The starting design was a 67-residue minibinder that laid two helices against a loop-rich surface of its target, a dinitrogenase iron-molybdenum cofactor biosynthesis domain-containing protein from Clostridiaceae. All structures and outcomes described here were computed, and they express predicted interface quality that no experiment has tested.

Target sequence: MSKIAVPINKDSISLTLENAPFYQVFNVDGKTIISITDHEPEANLSRQLRSHQVDAVLCGMLQNQTRRDMAVAGVAVFAGVYGNARRAVQHFIENKLNCEPDTGRAFFAGHYSPCAHETEI

Starting binder sequence: SGPTLEELQEQLAAAVAMMSEPDDFRRLAAFFRRVVPAMGLSPEREREAERTLQRGRREFEARRAAQ

Predicted complex (target, then binder):
């Protein structure tokens, strides 16, 4: 099973990771979402995600410092995604988003790991 | 259903207020310009979105100049 975190504003992926009022953790088995839990972000988000054993974040945009923090914590980042959060996660686990993970090498160069956007907003 | 333009503008303002690195605004602006066309807005509303983005740029640049 895998855990994917998504920053949420209402039912949509938040514009930025850092300013979302909450995030959801999607528990995934294969191509099926098993459960979804809501969480209030703490001051040290990357540590919080690591403590919840989050494997990856699927988000819109994030600051360079946040990207570096996630890399240090070992949380993969898939940025450049927008639209309905549940649909985005479903497309992601079905390999329908054109994403590359943001690896540690990428964060030092300021590179992006943009995904194909969700078609429904 | 998805976010309204007003909701995205609020999120943009909040993000700009927290940014410190010049590259952060450049990347946010690029992403915002991908999101807005997907919203199905009228040309007038799309121009409004762009004006909001330029206001955010000016605010960000002014804050950095004061530092």
């Amino acid at each position: 099973m895998s855990k994917i975190a998504v920053p949420i504003n209402k039912d949509s992926i938040s514009l930025t990771l850092e300013n979302a009022p909450f995030y959801q953790v999607f528990n995934v088995d294969g191509k099926t979402i098993i459960s979804i839990t809501d969480h209030e972000p703490e001051a040290n988000l990357s540590r919080q995600l690591r403590s919840h054993q989050v494997d990856a974040v699927l988000c819109g945009m994030l600051q360079n410092q946040t990207r570096r923090d996630m890399a240090v914590a070992g949380v993969a980042v898939f940025a450049g995604v927008y639209g309905n959060a549940r649909r985005a996660v479903q497309h992601f686990i079905e390999n329908k988003l054109n994403c590359e993970p943001d690896t540690g090498r990428a964060f030092f160069a300021g590179h992006y790991s943009p995904c194909a956007h969700e078609t429904e907003i | 259903s998805g976010p309204t333009l007003e909701e995205l503008q609020e999120q943009l303002a909040a993000a700009v207020a927290m940014m410190s690195e010049p590259d952060d605004f450049r990347r946010l602006a690029a992403f915002f310009r991908r999101v807005v066309p997907a919203m199905g807005l009228s040309p007038e509303r799309e121009r409004e979105a762009e004006r909001t983005l330029q206001r955010g740029r000016r605010e960000f640049e002014a804050r950095r100049a004061a530092q």

On the binder's first helix, E7 formed a salt bridge with target K10, while L8 and Q11 rested on target L15. On the second, D24 and R27 hydrogen-bonded to target N64, L28 lay against target L15 and M61, and F31 spread across target L15, G60, M61, G80, V81 and Y82. Binder V35 and A38 also met target Y82, and M19, in the connecting loop, touched target Q63. Each step altered the running best and was compared with it.

The first step combined R to E at position 26 with P to L at position 37, and was computed to be favorable. Neither second-helix position held a steady target contact before or after, although binder D23 gained a hydrogen bond to target N64. Removing a proline may have steadied the helix, and the charge reversal may have helped, but their contributions could not be separated. Both substitutions were carried forward.

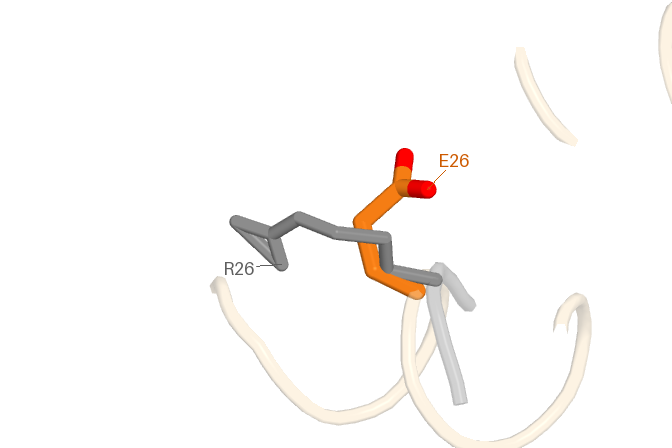
R to E at position 26, with the old side chain in gray and the new one in orange; target residues, blue in these close-ups, are too distant to appear. In every panel, a dashed line is a polar contact in that particular model; a bond that most other predictions lack is treated as absent in the text.

Substituting F to S at position 31 made no appreciable difference to the prediction. Serine gave up much of the ring's broad footprint, but stayed against target M61 and Y82 and hydrogen-bonded to the latter. Binder R34 also came to rest on target Y82, and these additions may have offset the lost packing. The running best kept its phenylalanine.

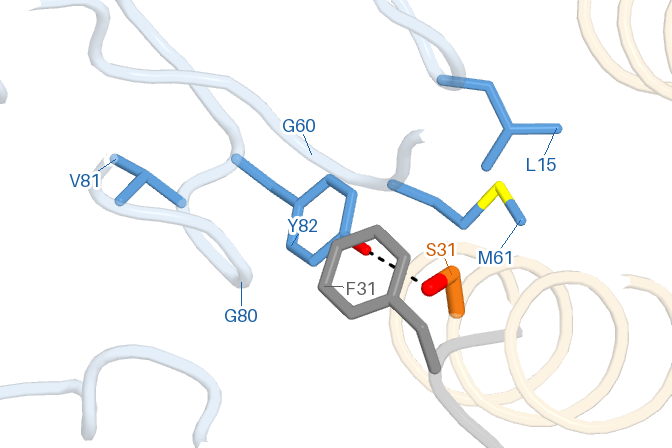
F to S at position 31, with target L15, G60, M61, G80, V81 and Y82.

L to R at position 28 was computed to be strongly unfavorable. The leucine had lain against target L15 and M61, and with arginine the binder could no longer be placed with confidence. A long, charged side chain was presumably a poor match for these nonpolar partners.

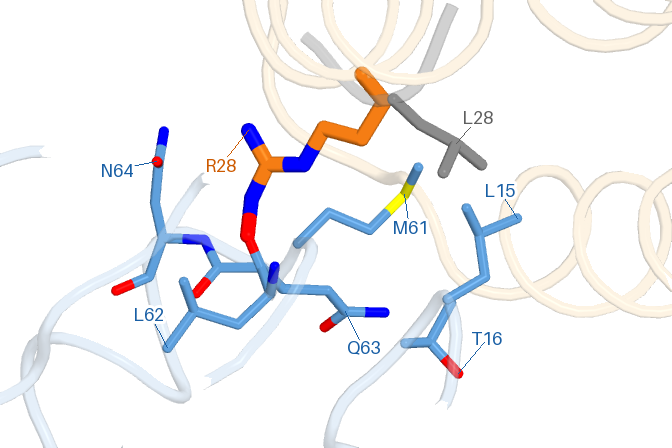
L to R at position 28, with target L15, T16, M61, L62, Q63 and N64.

The next step, R to L at position 34, was computed to be unfavorable. In the running best this second-helix arginine only grazed target G80 and Y112, whereas leucine settled against target Y112 and P114. The added nonpolar contact brought no benefit, and the contacts left the decline unexplained.

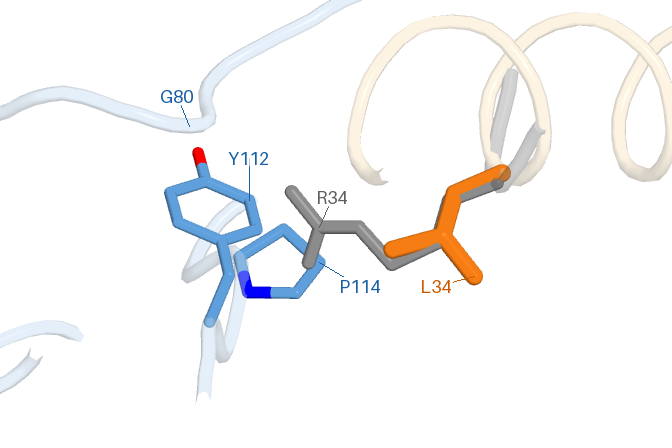
R to L at position 34, with target G80, Y112 and P114.

With G to H at position 2, the computed outcome was essentially unchanged. Glycine in the binder's N-terminal loop had brushed target S12 and E120, and histidine leaned on target I121. A contact between chain ends, which are often mobile, probably counted for little, and it was not retained.

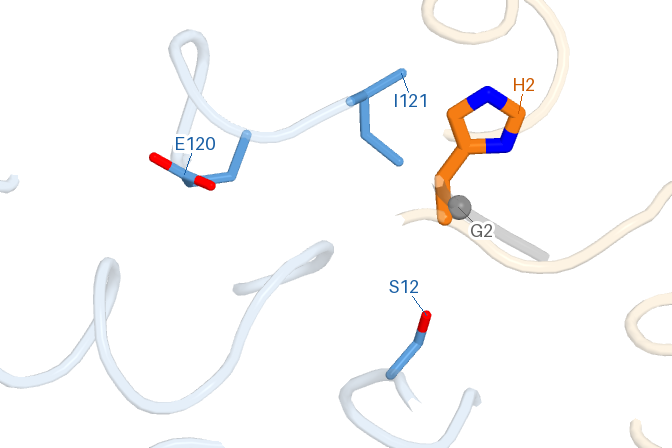
G to H at position 2, with target S12, E120 and I121.

Q to R at position 11 was computed to be unfavorable. The first-helix glutamine had packed against target N9 and L15 and hydrogen-bonded to the backbone of L15. Arginine still touched target L15, but left N9 and bonded to the backbone of target N19 instead. The shorter, neutral amide seemed better matched to the nearby loop.

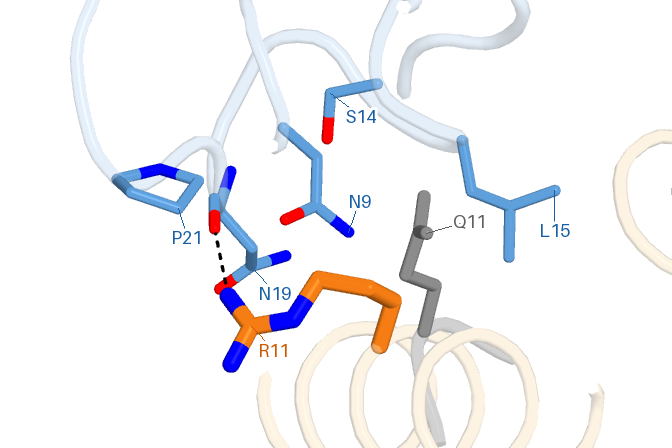
Q to R at position 11, with target N9, S14, L15, N19 and P21.

An unfavorable result was computed for L to S at position 12. Both residues made only glancing contact with target L15. Elsewhere, binder Q11 gained a hydrogen bond to target S14, while binder M19 left target Q63 and binder F32 left target L15. The leucine may have helped hold the binder's helices in place, a role for which a small polar residue is ill suited.

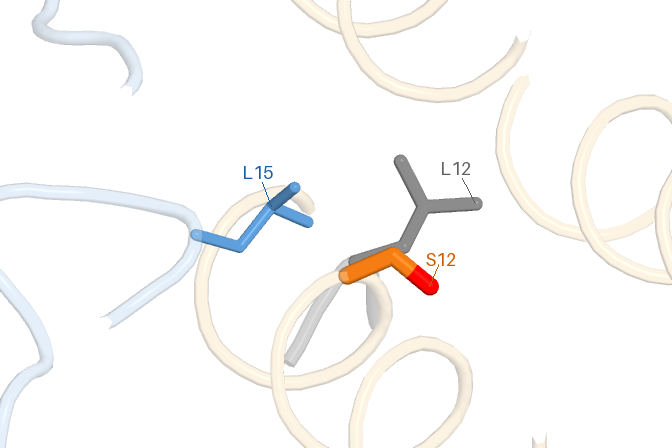
L to S at position 12, with target L15.

Pairing P to R at position 3 with F to Y at position 31 was computed to be unfavorable. Near the N-terminus, a light touch on target S12 gave way to a hydrogen bond from arginine to the backbone of target I13. Tyrosine preserved the phenylalanine's packing and added a bond to the backbone of target V81. The new bonds may not have repaid the cost of shedding water from polar groups, but neither substitution could be blamed individually.

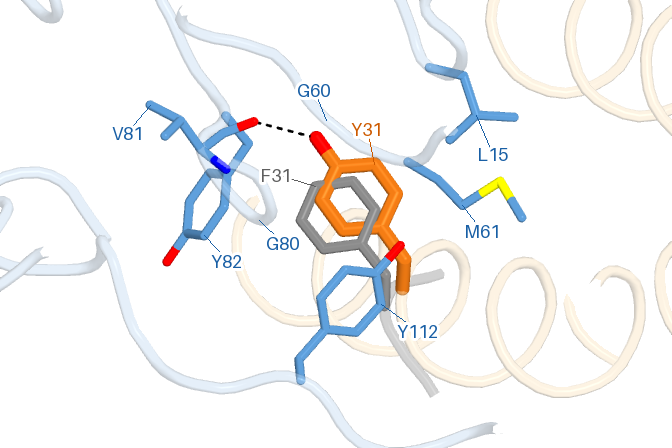
F to Y at position 31, with target L15, G60, M61, G80, V81, Y82 and Y112.

A to Q at position 14, together with D to N at position 24, was computed to be neutral. Position 14 remained barely in reach of target N19. Asparagine kept the aspartate's packing on target Q63 and its bond to the backbone of target N64, and added a hydrogen bond to Q63, although binder E21 lost its links to target N64 and R68. The similar shape of the amide probably let it fill the same role. Neither substitution was kept.

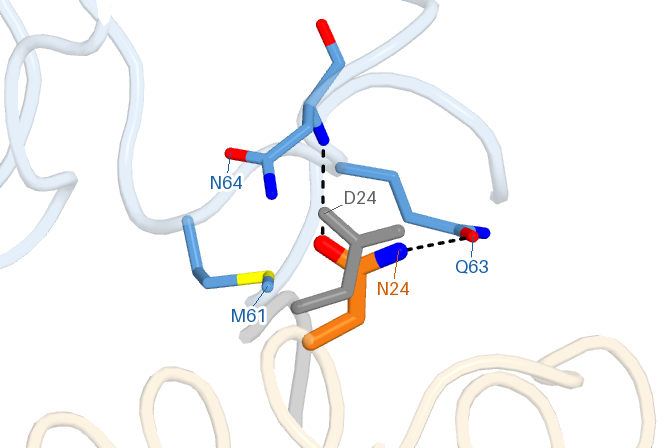
D to N at position 24, with target M61, Q63 and N64.

The combination of S to N at position 20 and L to A at position 28 was computed to be unfavorable. Loop position 20 skimmed target Q63 in either form. Alanine still reached target M61 but no longer L15, and binder R27 lost its bond to the backbone of target L62. The shortened side chain at position 28 was the likelier cause, though it was not tested alone.

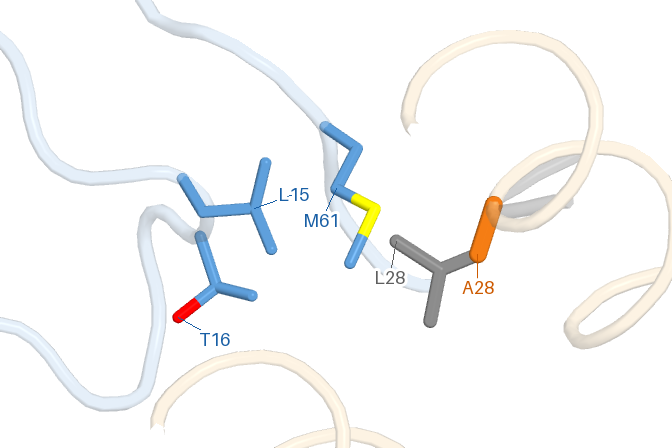
L to A at position 28, with target L15, T16 and M61.

When D to N at position 24 accompanied L to A at position 28, the result was computed to be strongly unfavorable. Alanine again touched only target M61, and this time asparagine lost the backbone bond to target N64 and scarcely met Q63 or N64. Since asparagine had been tolerated with L28 present in the binder, the polar contacts at position 24 may have depended on the packing one helical turn away.

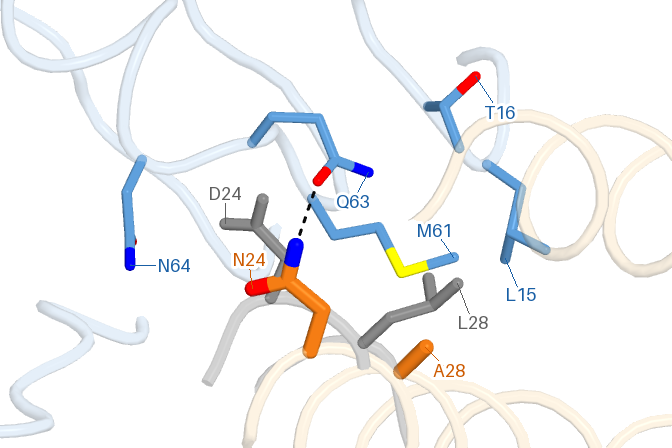
D to N at position 24 and L to A at position 28, with target L15, T16, M61, Q63 and N64.

A to T at position 14 with L to F at position 28 was computed to be markedly unfavorable. Threonine made firmer contact with target N19, and phenylalanine added target T16 to the leucine's partners, L15 and M61. However, binder M19 parted from target Q63 and binder E21 lost its bond to target N64. The ring may have been too bulky for the site, although a cost from the threonine could not be excluded.

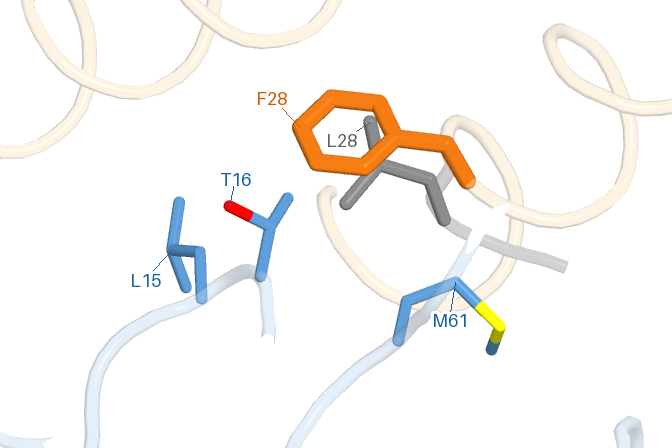
L to F at position 28, with target L15, T16 and M61.

For D to K at position 24, the computed effect was strongly unfavorable. The binder shifted, and lysine left target Q63 and N64 to lie against target E120 and I121, forming a salt bridge with E120. Unlike aspartate or asparagine, lysine has no side-chain oxygen to accept a backbone hydrogen bond, which may explain why the original placement was lost.

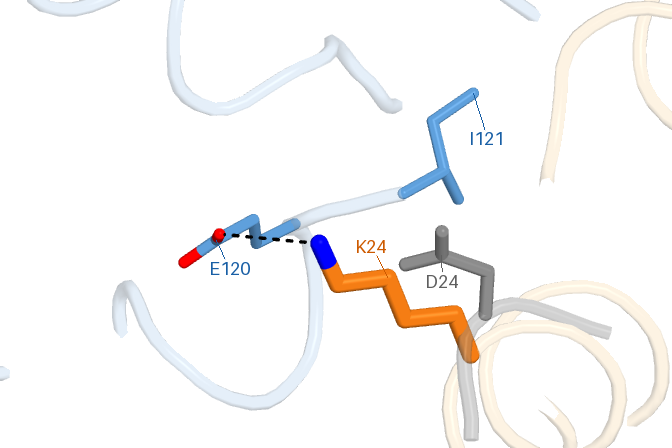
D to K at position 24, with target E120 and I121 and the old binder laid onto the new pose.

E to K at position 7 and M to L at position 39 together left the prediction about level. Lysine stayed against target K10 but could not form the glutamate's salt bridge, while leucine reached target I121 from a second-helix position that had lacked a steady contact. Either the salt bridge mattered little or the new packing compensated for it. The running best was unchanged.

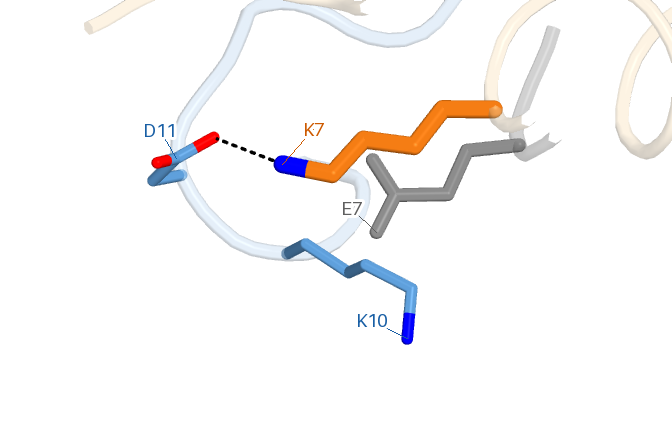
E to K at position 7, with target K10 and D11.

L to P at position 28 was computed to be highly unfavorable. Proline kept contact with target M61 but not L15, and the binder moved, so that its E7 left target K10 and its Q11 traded the backbone bond to target L15 for a bond to T16. Besides shortening the side chain, proline probably distorted the second helix.

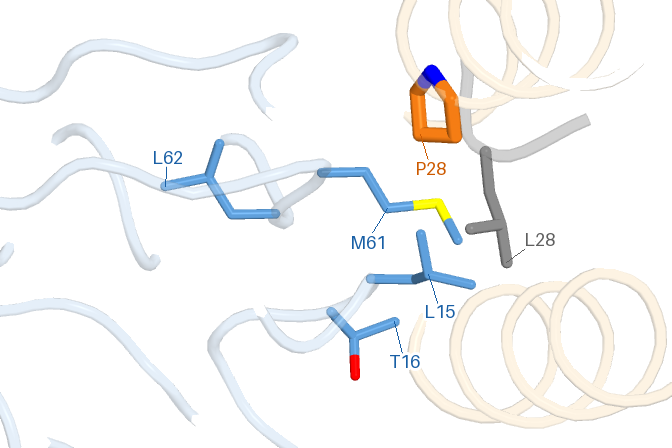
L to P at position 28, with target L15, T16, M61 and L62.

The step joining M to S at position 18 with F to L at position 31 was computed to be strongly unfavorable. The binder adopted a different pose in which neither new residue held a steady contact. Methionine had only grazed target N19 and Q63, whereas phenylalanine had covered a broad patch. Because serine had been tolerated at position 31, loss of the ring alone was an insufficient explanation; leucine's branched shape or the loss of methionine may have contributed.

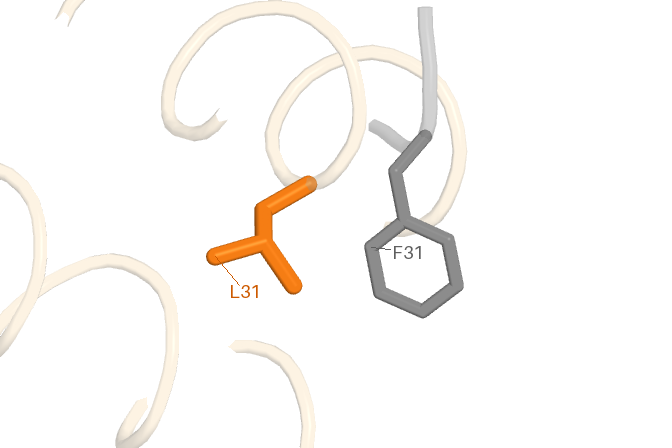
F to L at position 31, with the old binder laid onto the new pose and no target residue near enough to be drawn.

Q to E at position 9 was computed to be favorable. Neither residue at this first-helix position touched the target steadily. Binder L8 gained packing on target L15 and binder M19 on target M61, while binder E21 and D23 lost bonds to target N64 and binder F32 left target L15. The effect was presumably indirect, perhaps through charge or helix stability, and the substitution was retained.

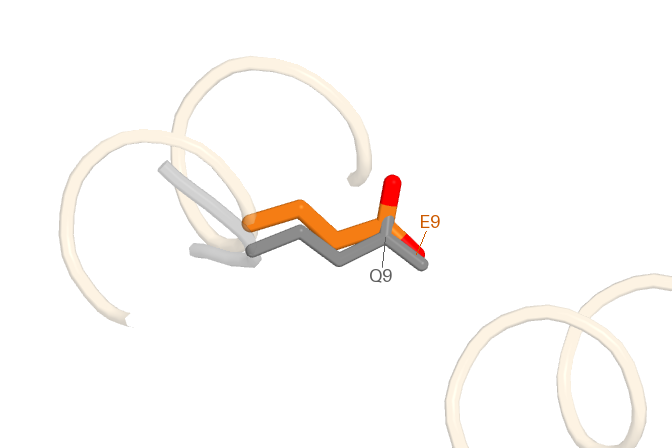
Q to E at position 9, with no target residue near enough to be drawn.

This design was the best overall, carrying Q to E at position 9, R to E at position 26 and P to L at position 37. It was computed to be far more favorable than the start, and its interface was predicted with confidence.

Final binder sequence: SGPTLEELEEQLAAAVAMMSEPDDFERLAAFFRRVVLAMGLSPEREREAERTLQRGRREFEARRAAQ

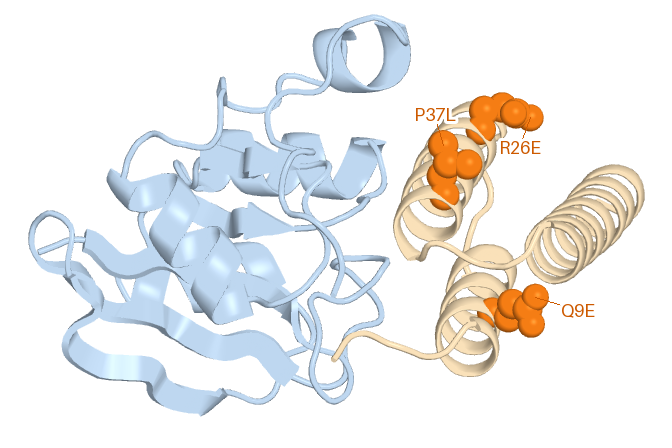
The final complex, with the target in pale blue, the binder in pale orange and the side chains that differ from the start as orange spheres.

Taken together, the predictions favored a nonpolar center over target L15 and M61, flanked by well-fitted polar contacts. At binder position 28 they favored leucine, since every design with a smaller, aromatic, charged or helix-breaking residue there fared worse. They also favored a short hydrogen-bond acceptor at position 24, aspartate or possibly asparagine, facing target Q63 and N64, along with glutamine at position 11 for the backbone of target L15 and leucine at position 12. Binder F31 supplied broad packing between target L15 and Y82, although serine was tolerated. Binder E7, L8, M19, R27, V35 and A38 completed the modelled interface.

The predictions argued against long basic side chains at positions 11, 24 and 28, against leucine at position 34, and against assuming that an extra contact would help. They favored preserving the contacting residues and adjusting positions outside the interface, where the retained substitutions added negative charge and removed a proline from a helix.